The target was a CENP-V/GFA domain-containing protein from Coleophoma.

Target sequence: MSSAKAITGSCLCGSVKYVVNGDPVMQVLCHCITCKKASGSTFMANTLYKSDQIKITAGEASIKKYTDTTPSSGAVAHRSFCTECGSPLFITNSNHPENTAVTRGSVDQEPDAAAWAPQMEFYCKRRDAWLGDAAGADPEKRFPELF

Starting nanobody (VHH), numbered sequentially along the chain: QVQLQESGGGLVAAGGSLRLSCAASGNGRVIVDMGWYRQAPGKERELVASISIGGSATYADSVKGRFTISRDNAKNTVYLAMASLKPEDTAVYYCAAKTVTPKNYLKELNGPFQYWGQGTQVTVSS

Computed backbone of the complex, before any changes:
Amino acid sequence: MSSAKAITGSCLCGSVKYVVNGDPVMQVLCHCITCKKASGSTFMANTLYKSDQIKITAGEASIKKYTDTTPSSGAVAHRSFCTECGSPLFITNSNHPENTAVTRGSVDQEPDAAAWAPQMEFYCKRRDAWLGDAAGADPEKRFPELF
Amino acid sequence: QVQLQESGGGLVAAGGSLRLSCAASGNGRVIVDMGWYRQAPGKERELVASISIGGSATYADSVKGRFTISRDNAKNTVYLAMASLKPEDTAVYYCAAKTVTPKNYLKELNGPFQYWGQGTQVTVSS
């Protein structure tokens, strides 16, 4: 049962801390090149929330935004990270400030395998082949392009 | 194309309970939001409750604490558990669904519901 349970998150060095209240809008993997570069990984796992579900509880001054004008949609993406350790924390879209994506890797709670699974995958034309069909979202929810 | 099939409406005495269900079927699209709207005679259709694929729920103030929305993502089915029903809850209840395309994902996520059921009557007698 997913209920209105709060989660906490933090950057690697601990300077930035946040709380998220309530259930997410959706859970996604993104394979686009900018997500790969921002994470240093073969994909980025993100949880989309309404922005008002998220509160910064420490270290707001250590958060910097990188403004990314690359998205093919024409929107401006803002990628928030900790200036002390580089941890990516949040992604917002300039045209839709009411939604904020939270990086899965910055969440403090241990994953329960039944509690988090991606419901969609974006930009799957760049999905690494080694991931196969067993990982990620159902194949019918894998989109070749997005944004 | 998403098709919505409502069930569970009926006549119930004030203070009673009722559970509505709505199953979605159709081709290949991810249903990111499902919800219930209602329309009483002579009134505009209003949101009762909605729930995202991730579980985030929103309720009209008039039903908070009395109604609970839930969904089963594997069955593409949304439920509305209605308790402590009042005569003013009498209305036709419509199931609604929202999908997104990859190109317009955030615009559509924040836009209106696109798909509607035919409605089920709920009548609360005094």
């Amino acid at each position: 049962m997913s209920s209105a349970k709060a989660i906490t998150g933090s950057c690697l060095c601990g300077s930035v801390k946040y709380v998220v209240n309530g259930d997410p809008v959706m859970q996604v993997l993104c394979h686009c090149i900018t997500c790969k570069k921002a994470s240093g990984s073969t994909f980025m796992a993100n949880t989309l929330y309404k922005s008002d579900q998220i509160k910064i509880t420490a270290g707001e001054a250590s958060i910097k935004k990188y403004t990314d004008t690359t998205p093919s949609s024409g929107a401006v993406a803002h990628r928030s990270f900790c200036t002390e350790c580089g941890s990516p924390l949040f992604i917002t879209n300039s045209n839709h400030p009411e939604n904020t994506a939270v990086t899965r890797g910055s969440v403090d709670q241990e994953p329960d395998a039944a509690a988090w699974a991606p419901q969609m995958e974006f930009y799957c034309k760049r999905r690494d082949a080694w991931l196969g069909d067993a990982a990620g979202a159902d194949p019918e929810k894998r989109f070749p392009e997005l944004f | 194309q998403v098709q919505l099939q409502e069930s569970g409406g009926g006549l119930v005495a004030a203070g009673g309970s009722l559970r509505l269900s709505c199953a979605a079927s159709g081709n290949g699209r991810v249903i990111v939001d499902m919800g219930w709207y209602r329309q009483a005679p002579g009134k505009e259709r209003e949101l009762v409750a909605s729930i995202s694929i991730g579980g985030s729920a929103t309720y009209a103030d008039s039903v908070k604490g009395r109604f609970t929305i839930s969904r089963d993502n594997a069955k593409n089915t949304v439920y509305l558990a209605m308790a402590s029903l009042k005569p003013e809850d009498t209305a036709v209840y419509y199931c609604a669904a929202k999908t997104v395309t990859p190109k317009n994902y955030l615009k559509e996520l924040n836009g209106p519901f696109q798909y509607w059921g035919q409605g089920t009557q709920v009548t609360v007698s005094s």

None of these binders was made or assayed; all structures and effects on binding were predictions.

## Candidate 1: p.Ser52Val/p.Leu109Tyr

With p.Ser52Val/p.Leu109Tyr, predicted affinity fell sharply, and the starting nanobody remained the working design. Ser52 in CDR2 had hydrogen-bonded to the backbone of target Pro24 and Val25, while Leu109 in CDR3 rested against Val25. Valine lacks the necessary hydroxyl and tyrosine needs more room, but without a reliable model of the complex, neither explanation could be checked.

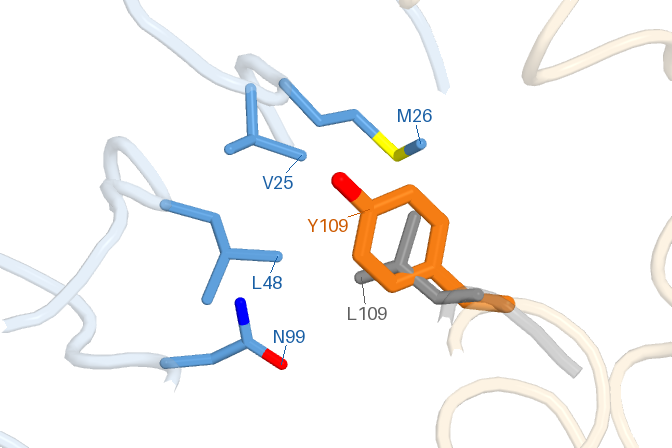
The p.Leu109Tyr replacement, with the old side chain gray, the new one orange, and target Val25, Met26, Leu48 and Asn99 blue. Each close-up shows one of several predicted models, with close polar atoms joined by dashes; the discussion ignores those that don't recur across predictions.

## Candidate 2: p.Lys103Glu/p.Asn110Leu

The pair p.Lys103Glu/p.Asn110Leu was predicted to be strongly deleterious and gave no dependable binding geometry. Binder Lys103 had only grazed target Leu146, whereas Asn110 had hydrogen-bonded to target Glu98 and Asn99. Leucine's side chain cannot make such bonds, a plausible cause, although the charge reversal at 103 may also have mattered.

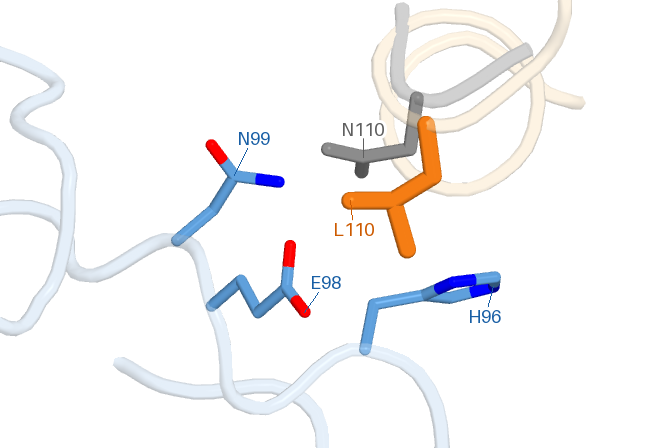
The p.Asn110Leu replacement beside target His96, Glu98 and Asn99.

## Candidate 3: p.Leu109Met/p.Asn110Lys

Predicted binding was reduced by p.Leu109Met/p.Asn110Lys. Methionine gave up leucine's packing against target Val25, and lysine bonded to the backbone of target Asn95 instead of to Glu98 and Asn99. Nearby, binder Tyr105, Leu106 and Lys107 lost interactions, which new packing by Val32, Val100 and Pro102 apparently did not offset.

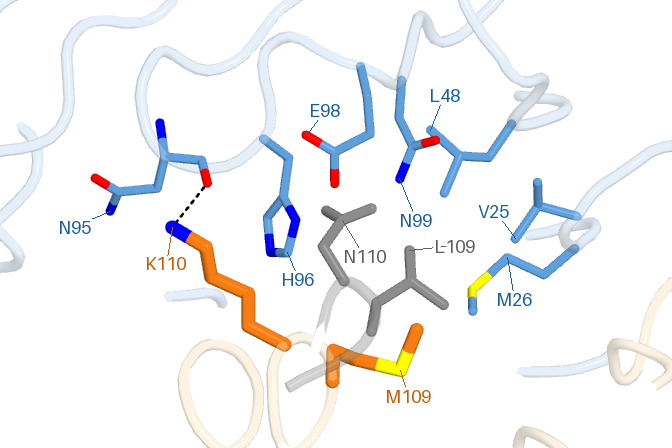
The p.Leu109Met/p.Asn110Lys pair with target Val25, Asn95, Glu98 and Asn99.

## Candidate 4: p.Pro102Phe/p.Tyr105Trp

The candidate carrying p.Pro102Phe/p.Tyr105Trp was predicted to bind more tightly and became the working design. In CDR3, Pro102 had contacted target Phe143; phenylalanine also reached Phe122, Tyr123 and Glu145. Binder Trp105 kept tyrosine's contacts with target Met26 and Phe122, exchanging Leu146 and Phe147 for Leu48. The larger rings probably covered this mostly hydrophobic surface better, though neither replacement could be credited alone.

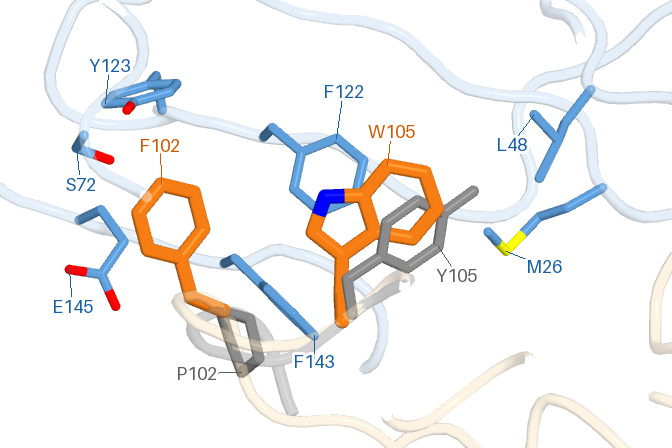
The p.Pro102Phe/p.Tyr105Trp pair among target Met26, Leu48, Phe122, Tyr123, Phe143 and Glu145.

## Candidate 5: p.Val100Trp/p.Leu106Thr

The predicted effect of p.Val100Trp/p.Leu106Thr was strongly negative. Binder Val100 had lain against target Phe143, and Leu106 against target Asn93, His96 and Asn99. Tryptophan may have been too bulky, or threonine too short to preserve the packing; the modelled complex was too uncertain to tell.

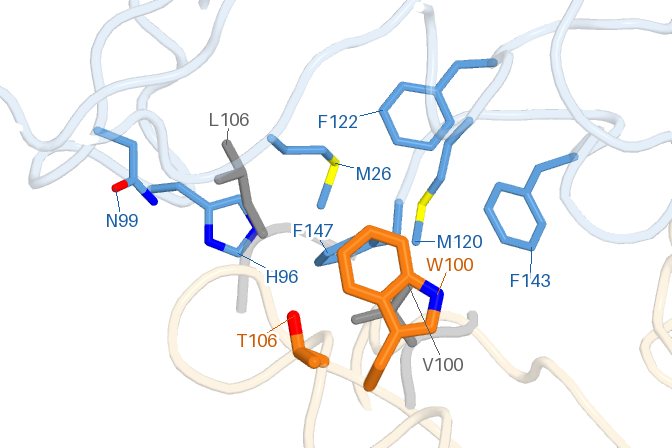
The p.Val100Trp/p.Leu106Thr pair near target His96, Asn99 and Phe143.

## Candidate 6: p.Ile53Phe

With p.Ile53Phe, the nanobody was predicted to bind much more weakly. Ile53 in CDR2 had nestled against target Met26 and Gln119. Phenylalanine kept the packing and backbone hydrogen bond with Gln119 and reached target Met120 and Lys141, but left Met26. The contacts did not readily explain so large a penalty; isoleucine's branched shape may simply have fitted better.

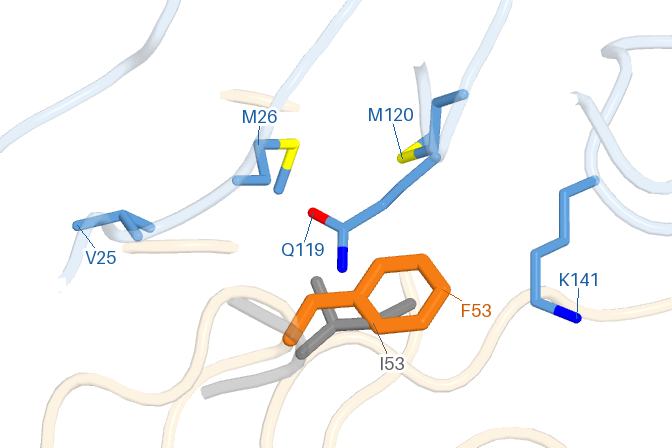
The p.Ile53Phe replacement with target Met26, Gln119, Met120 and Lys141.

## Candidate 7: p.Gly54Lys

Predicted affinity fell steeply with p.Gly54Lys, and the nanobody could not be placed reliably. Binder Gly54 had formed a backbone-to-backbone hydrogen bond with target Val25. Such a close approach may have depended on glycine's small size or its unusual conformational freedom.

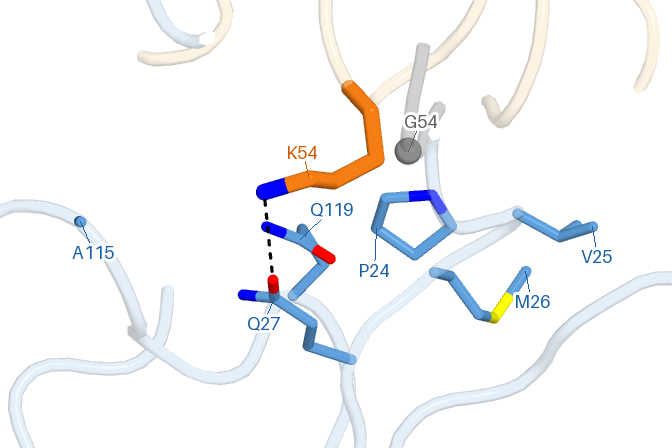
The p.Gly54Lys replacement alongside target Pro24, Val25, Met26 and Gln27.

## Candidate 8: p.Ser56Tyr

The replacement p.Ser56Tyr was predicted to be beneficial and joined the working design. Tyrosine preserved serine's backbone hydrogen bond with target Pro24 and its packing against Val25, while extending to target Lys50 and Gln53. An aromatic ring can lie along the methylene groups of such polar side chains, and this added packing seemingly outweighed a lost hydrogen bond between binder Thr58 and target Lys50.

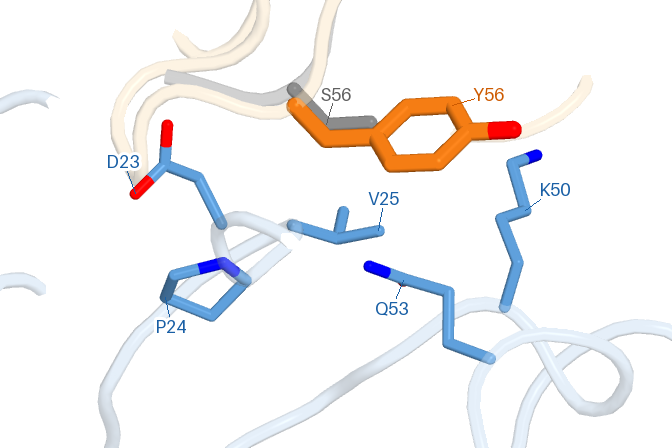
The p.Ser56Tyr replacement beside target Pro24, Val25, Lys50 and Gln53.

## Candidate 9: p.Arg29Lys

Predicted binding was essentially unchanged by p.Arg29Lys, which was not retained. Arg29 in CDR1 had merely brushed target Glu140 and Phe143, and lysine made no persistent contact. Although binder Phe102 lost its contact with target Glu145, the result was consistent with a charge-preserving exchange at the interface's edge.

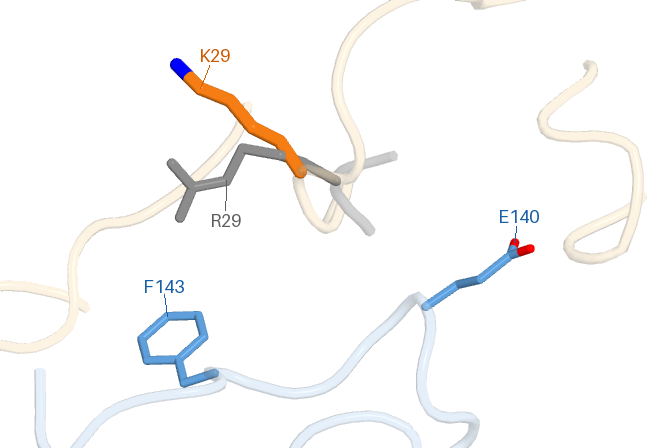
The p.Arg29Lys replacement near target Glu140 and Phe143.

## Candidate 10: p.Val30Tyr

The replacement p.Val30Tyr was predicted to be roughly neutral, so the working design kept valine. Tyrosine traded valine's contacts with target Met120 and Lys141 for Phe143. Meanwhile, binder Arg29 settled against target Glu140, and binder Lys107 lost its packing with target His96. Gains and losses apparently balanced.

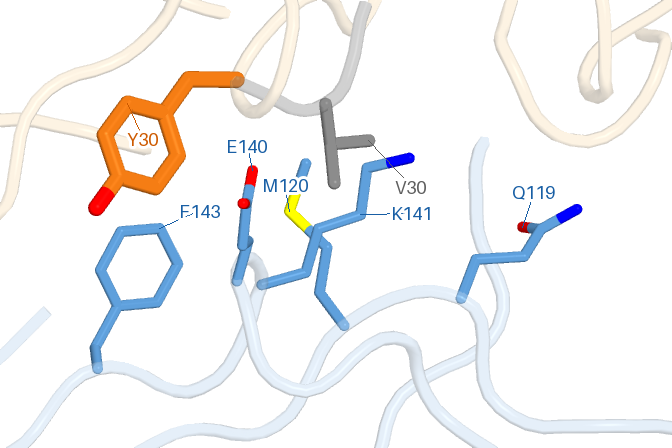
The p.Val30Tyr replacement with target Met120, Glu140, Lys141 and Phe143.

## Candidate 11: p.Val32Phe

For p.Val32Phe, the predicted effect was negative. Val32 in CDR1 had made only glancing contact with target Met26 and Met120, whereas phenylalanine packed against Met26. The contacts alone left the result unexplained, though the ring may have crowded a region already served by binder Ile53 and Trp105.

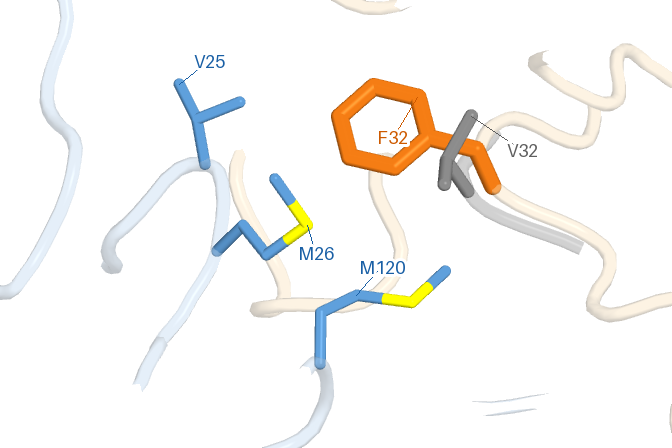
The p.Val32Phe replacement beside target Val25, Met26 and Met120.

## Candidate 12: p.Gly54Trp/p.Tyr56Ser

Predicted binding was greatly reduced by p.Gly54Trp/p.Tyr56Ser. The nanobody adopted a different orientation, with Trp54 against target Leu48, His96, Phe122 and Phe147, and Ser56 scarcely reaching target Glu98. Both positions lost their backbone pairing with the target's Pro24–Val25 segment. Losing glycine probably contributed, as in candidate 7, but this candidate also undid the favorable replacement at 56.

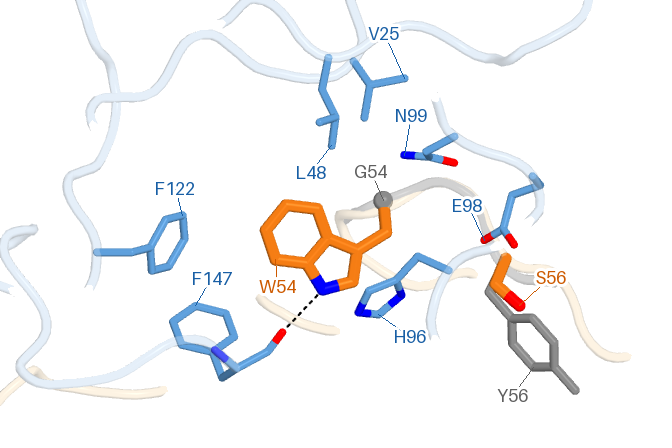
The p.Gly54Trp/p.Tyr56Ser pair, with the old binder superimposed on the new pose, near target Leu48, His96, Glu98 and Phe122.

## Candidate 13: p.Ile53Pro/p.Gly55Leu

The combination p.Ile53Pro/p.Gly55Leu was predicted to be highly deleterious. Proline still touched target Gln119 but lost the hydrogen bond to it and the packing with Met26. Leucine lost glycine's backbone bond to target Pro24 and found no lasting partner. The binder shifted, and its Ser52 disengaged from target Pro24 and Val25. Proline's missing amide hydrogen or leucine's bulk could each have disturbed CDR2.

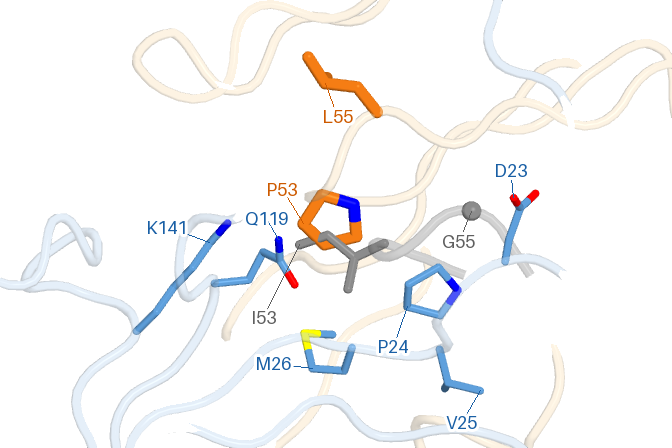
The p.Ile53Pro/p.Gly55Leu pair with target Pro24, Val25, Met26 and Gln119.

## Candidate 14: p.Ile53Ser

With p.Ile53Ser, predicted affinity fell far below that of the working design, and no trustworthy complex emerged. Small, polar serine presumably could not reproduce isoleucine's packing against target Met26 and Gln119. Since phenylalanine had also fared badly, the position appeared to require a particular shape as well as hydrophobicity.

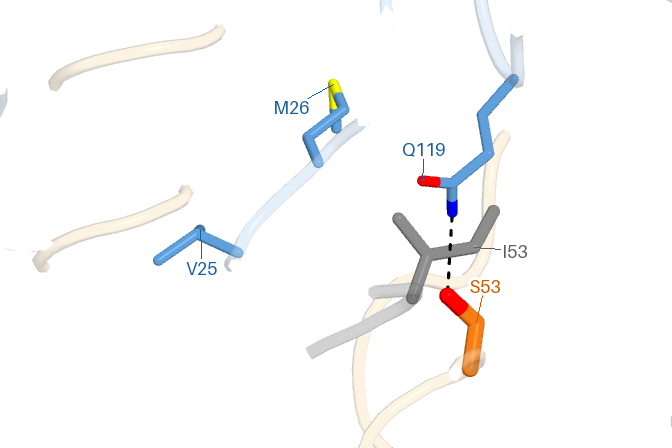
The p.Ile53Ser replacement near target Val25, Met26 and Gln119.

## Candidate 15: p.Leu106Arg

The p.Leu106Arg candidate was predicted to bind far more weakly, and its placement was uncertain. Binder Leu106 had fitted against target Asn93, His96 and Asn99. Although these residues are polar, their flat amide and ring faces can accommodate a nonpolar partner, and arginine was probably too long or too costly to strip of water there.

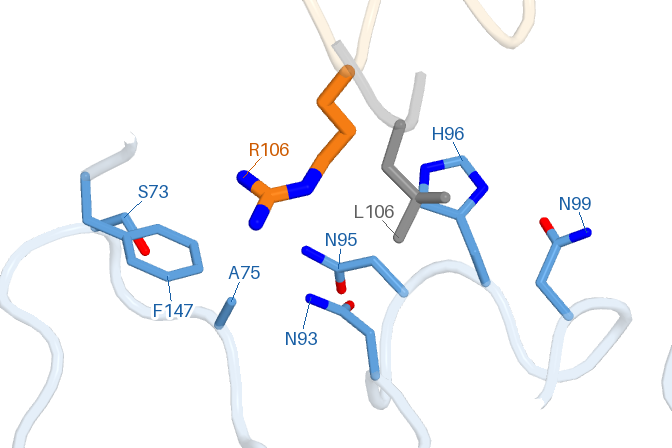
The p.Leu106Arg variant overlaid on the earlier design's pose, with target Asn93, His96 and Asn99.

## Candidate 16: p.Trp105Tyr/p.Leu106Arg

The pair p.Trp105Tyr/p.Leu106Arg had a strongly negative predicted effect and yielded no credible arrangement. It removed both the tryptophan lying against target Met26, Leu48 and Phe122 and the leucine beside target His96. Arginine alone had incurred a large penalty, so the contribution of restoring tyrosine could not be judged.

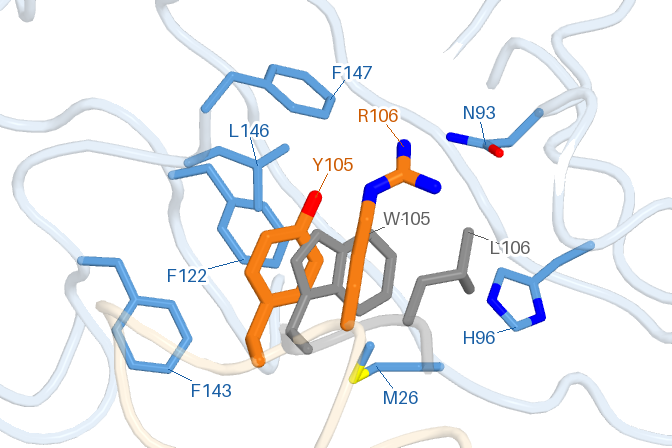
The p.Trp105Tyr/p.Leu106Arg variant overlaid on the earlier design's pose, with target Met26, Asn93, His96 and Phe122.

## The final design

Candidate 8, carrying p.Ser56Tyr/p.Pro102Phe/p.Tyr105Trp, was the best overall and was predicted to bind much more tightly than the starting nanobody, through a confidently modelled interface.

Final sequence: QVQLQESGGGLVAAGGSLRLSCAASGNGRVIVDMGWYRQAPGKERELVASISIGGYATYADSVKGRFTISRDNAKNTVYLAMASLKPEDTAVYYCAAKTVTFKNWLKELNGPFQYWGQGTQVTVSS

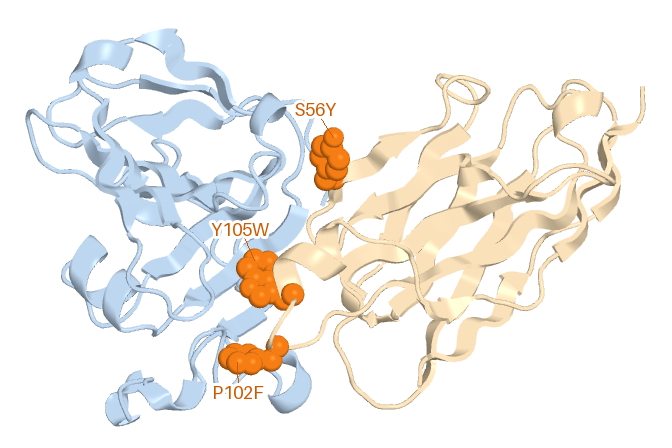
The final complex, with the target pale blue, the binder pale orange and the side chains that differ from the start as orange spheres.

The predictions favored a binder whose CDR2 hydrogen-bonded to the backbone of target Pro24 and Val25, with isoleucine at 53 and glycine at 54. Binder Ser52 and Gly55 shared in that bonding, though they were replaced only alongside other residues. In CDR3, they favored leucine at 106 and, on evidence from paired replacements, Val100 against target Phe143, Leu109 against target Val25, and Asn110 bonded to target Glu98 and Asn99.

Aromatic side chains were favored where they extended this arrangement: Tyr56 toward target Lys50 and Gln53 and, jointly, Phe102 along the target's Phe143–Leu146 loop and Trp105 over target Met26, Leu48 and Phe122. Binder positions 29 and 30 tolerated the replacements tried without benefit. The predictions disfavored extra bulk at 32 or 54, a differently shaped residue at 53, arginine at 106, and combinations that sacrificed the hydrogen bonds of Ser52 or Asn110.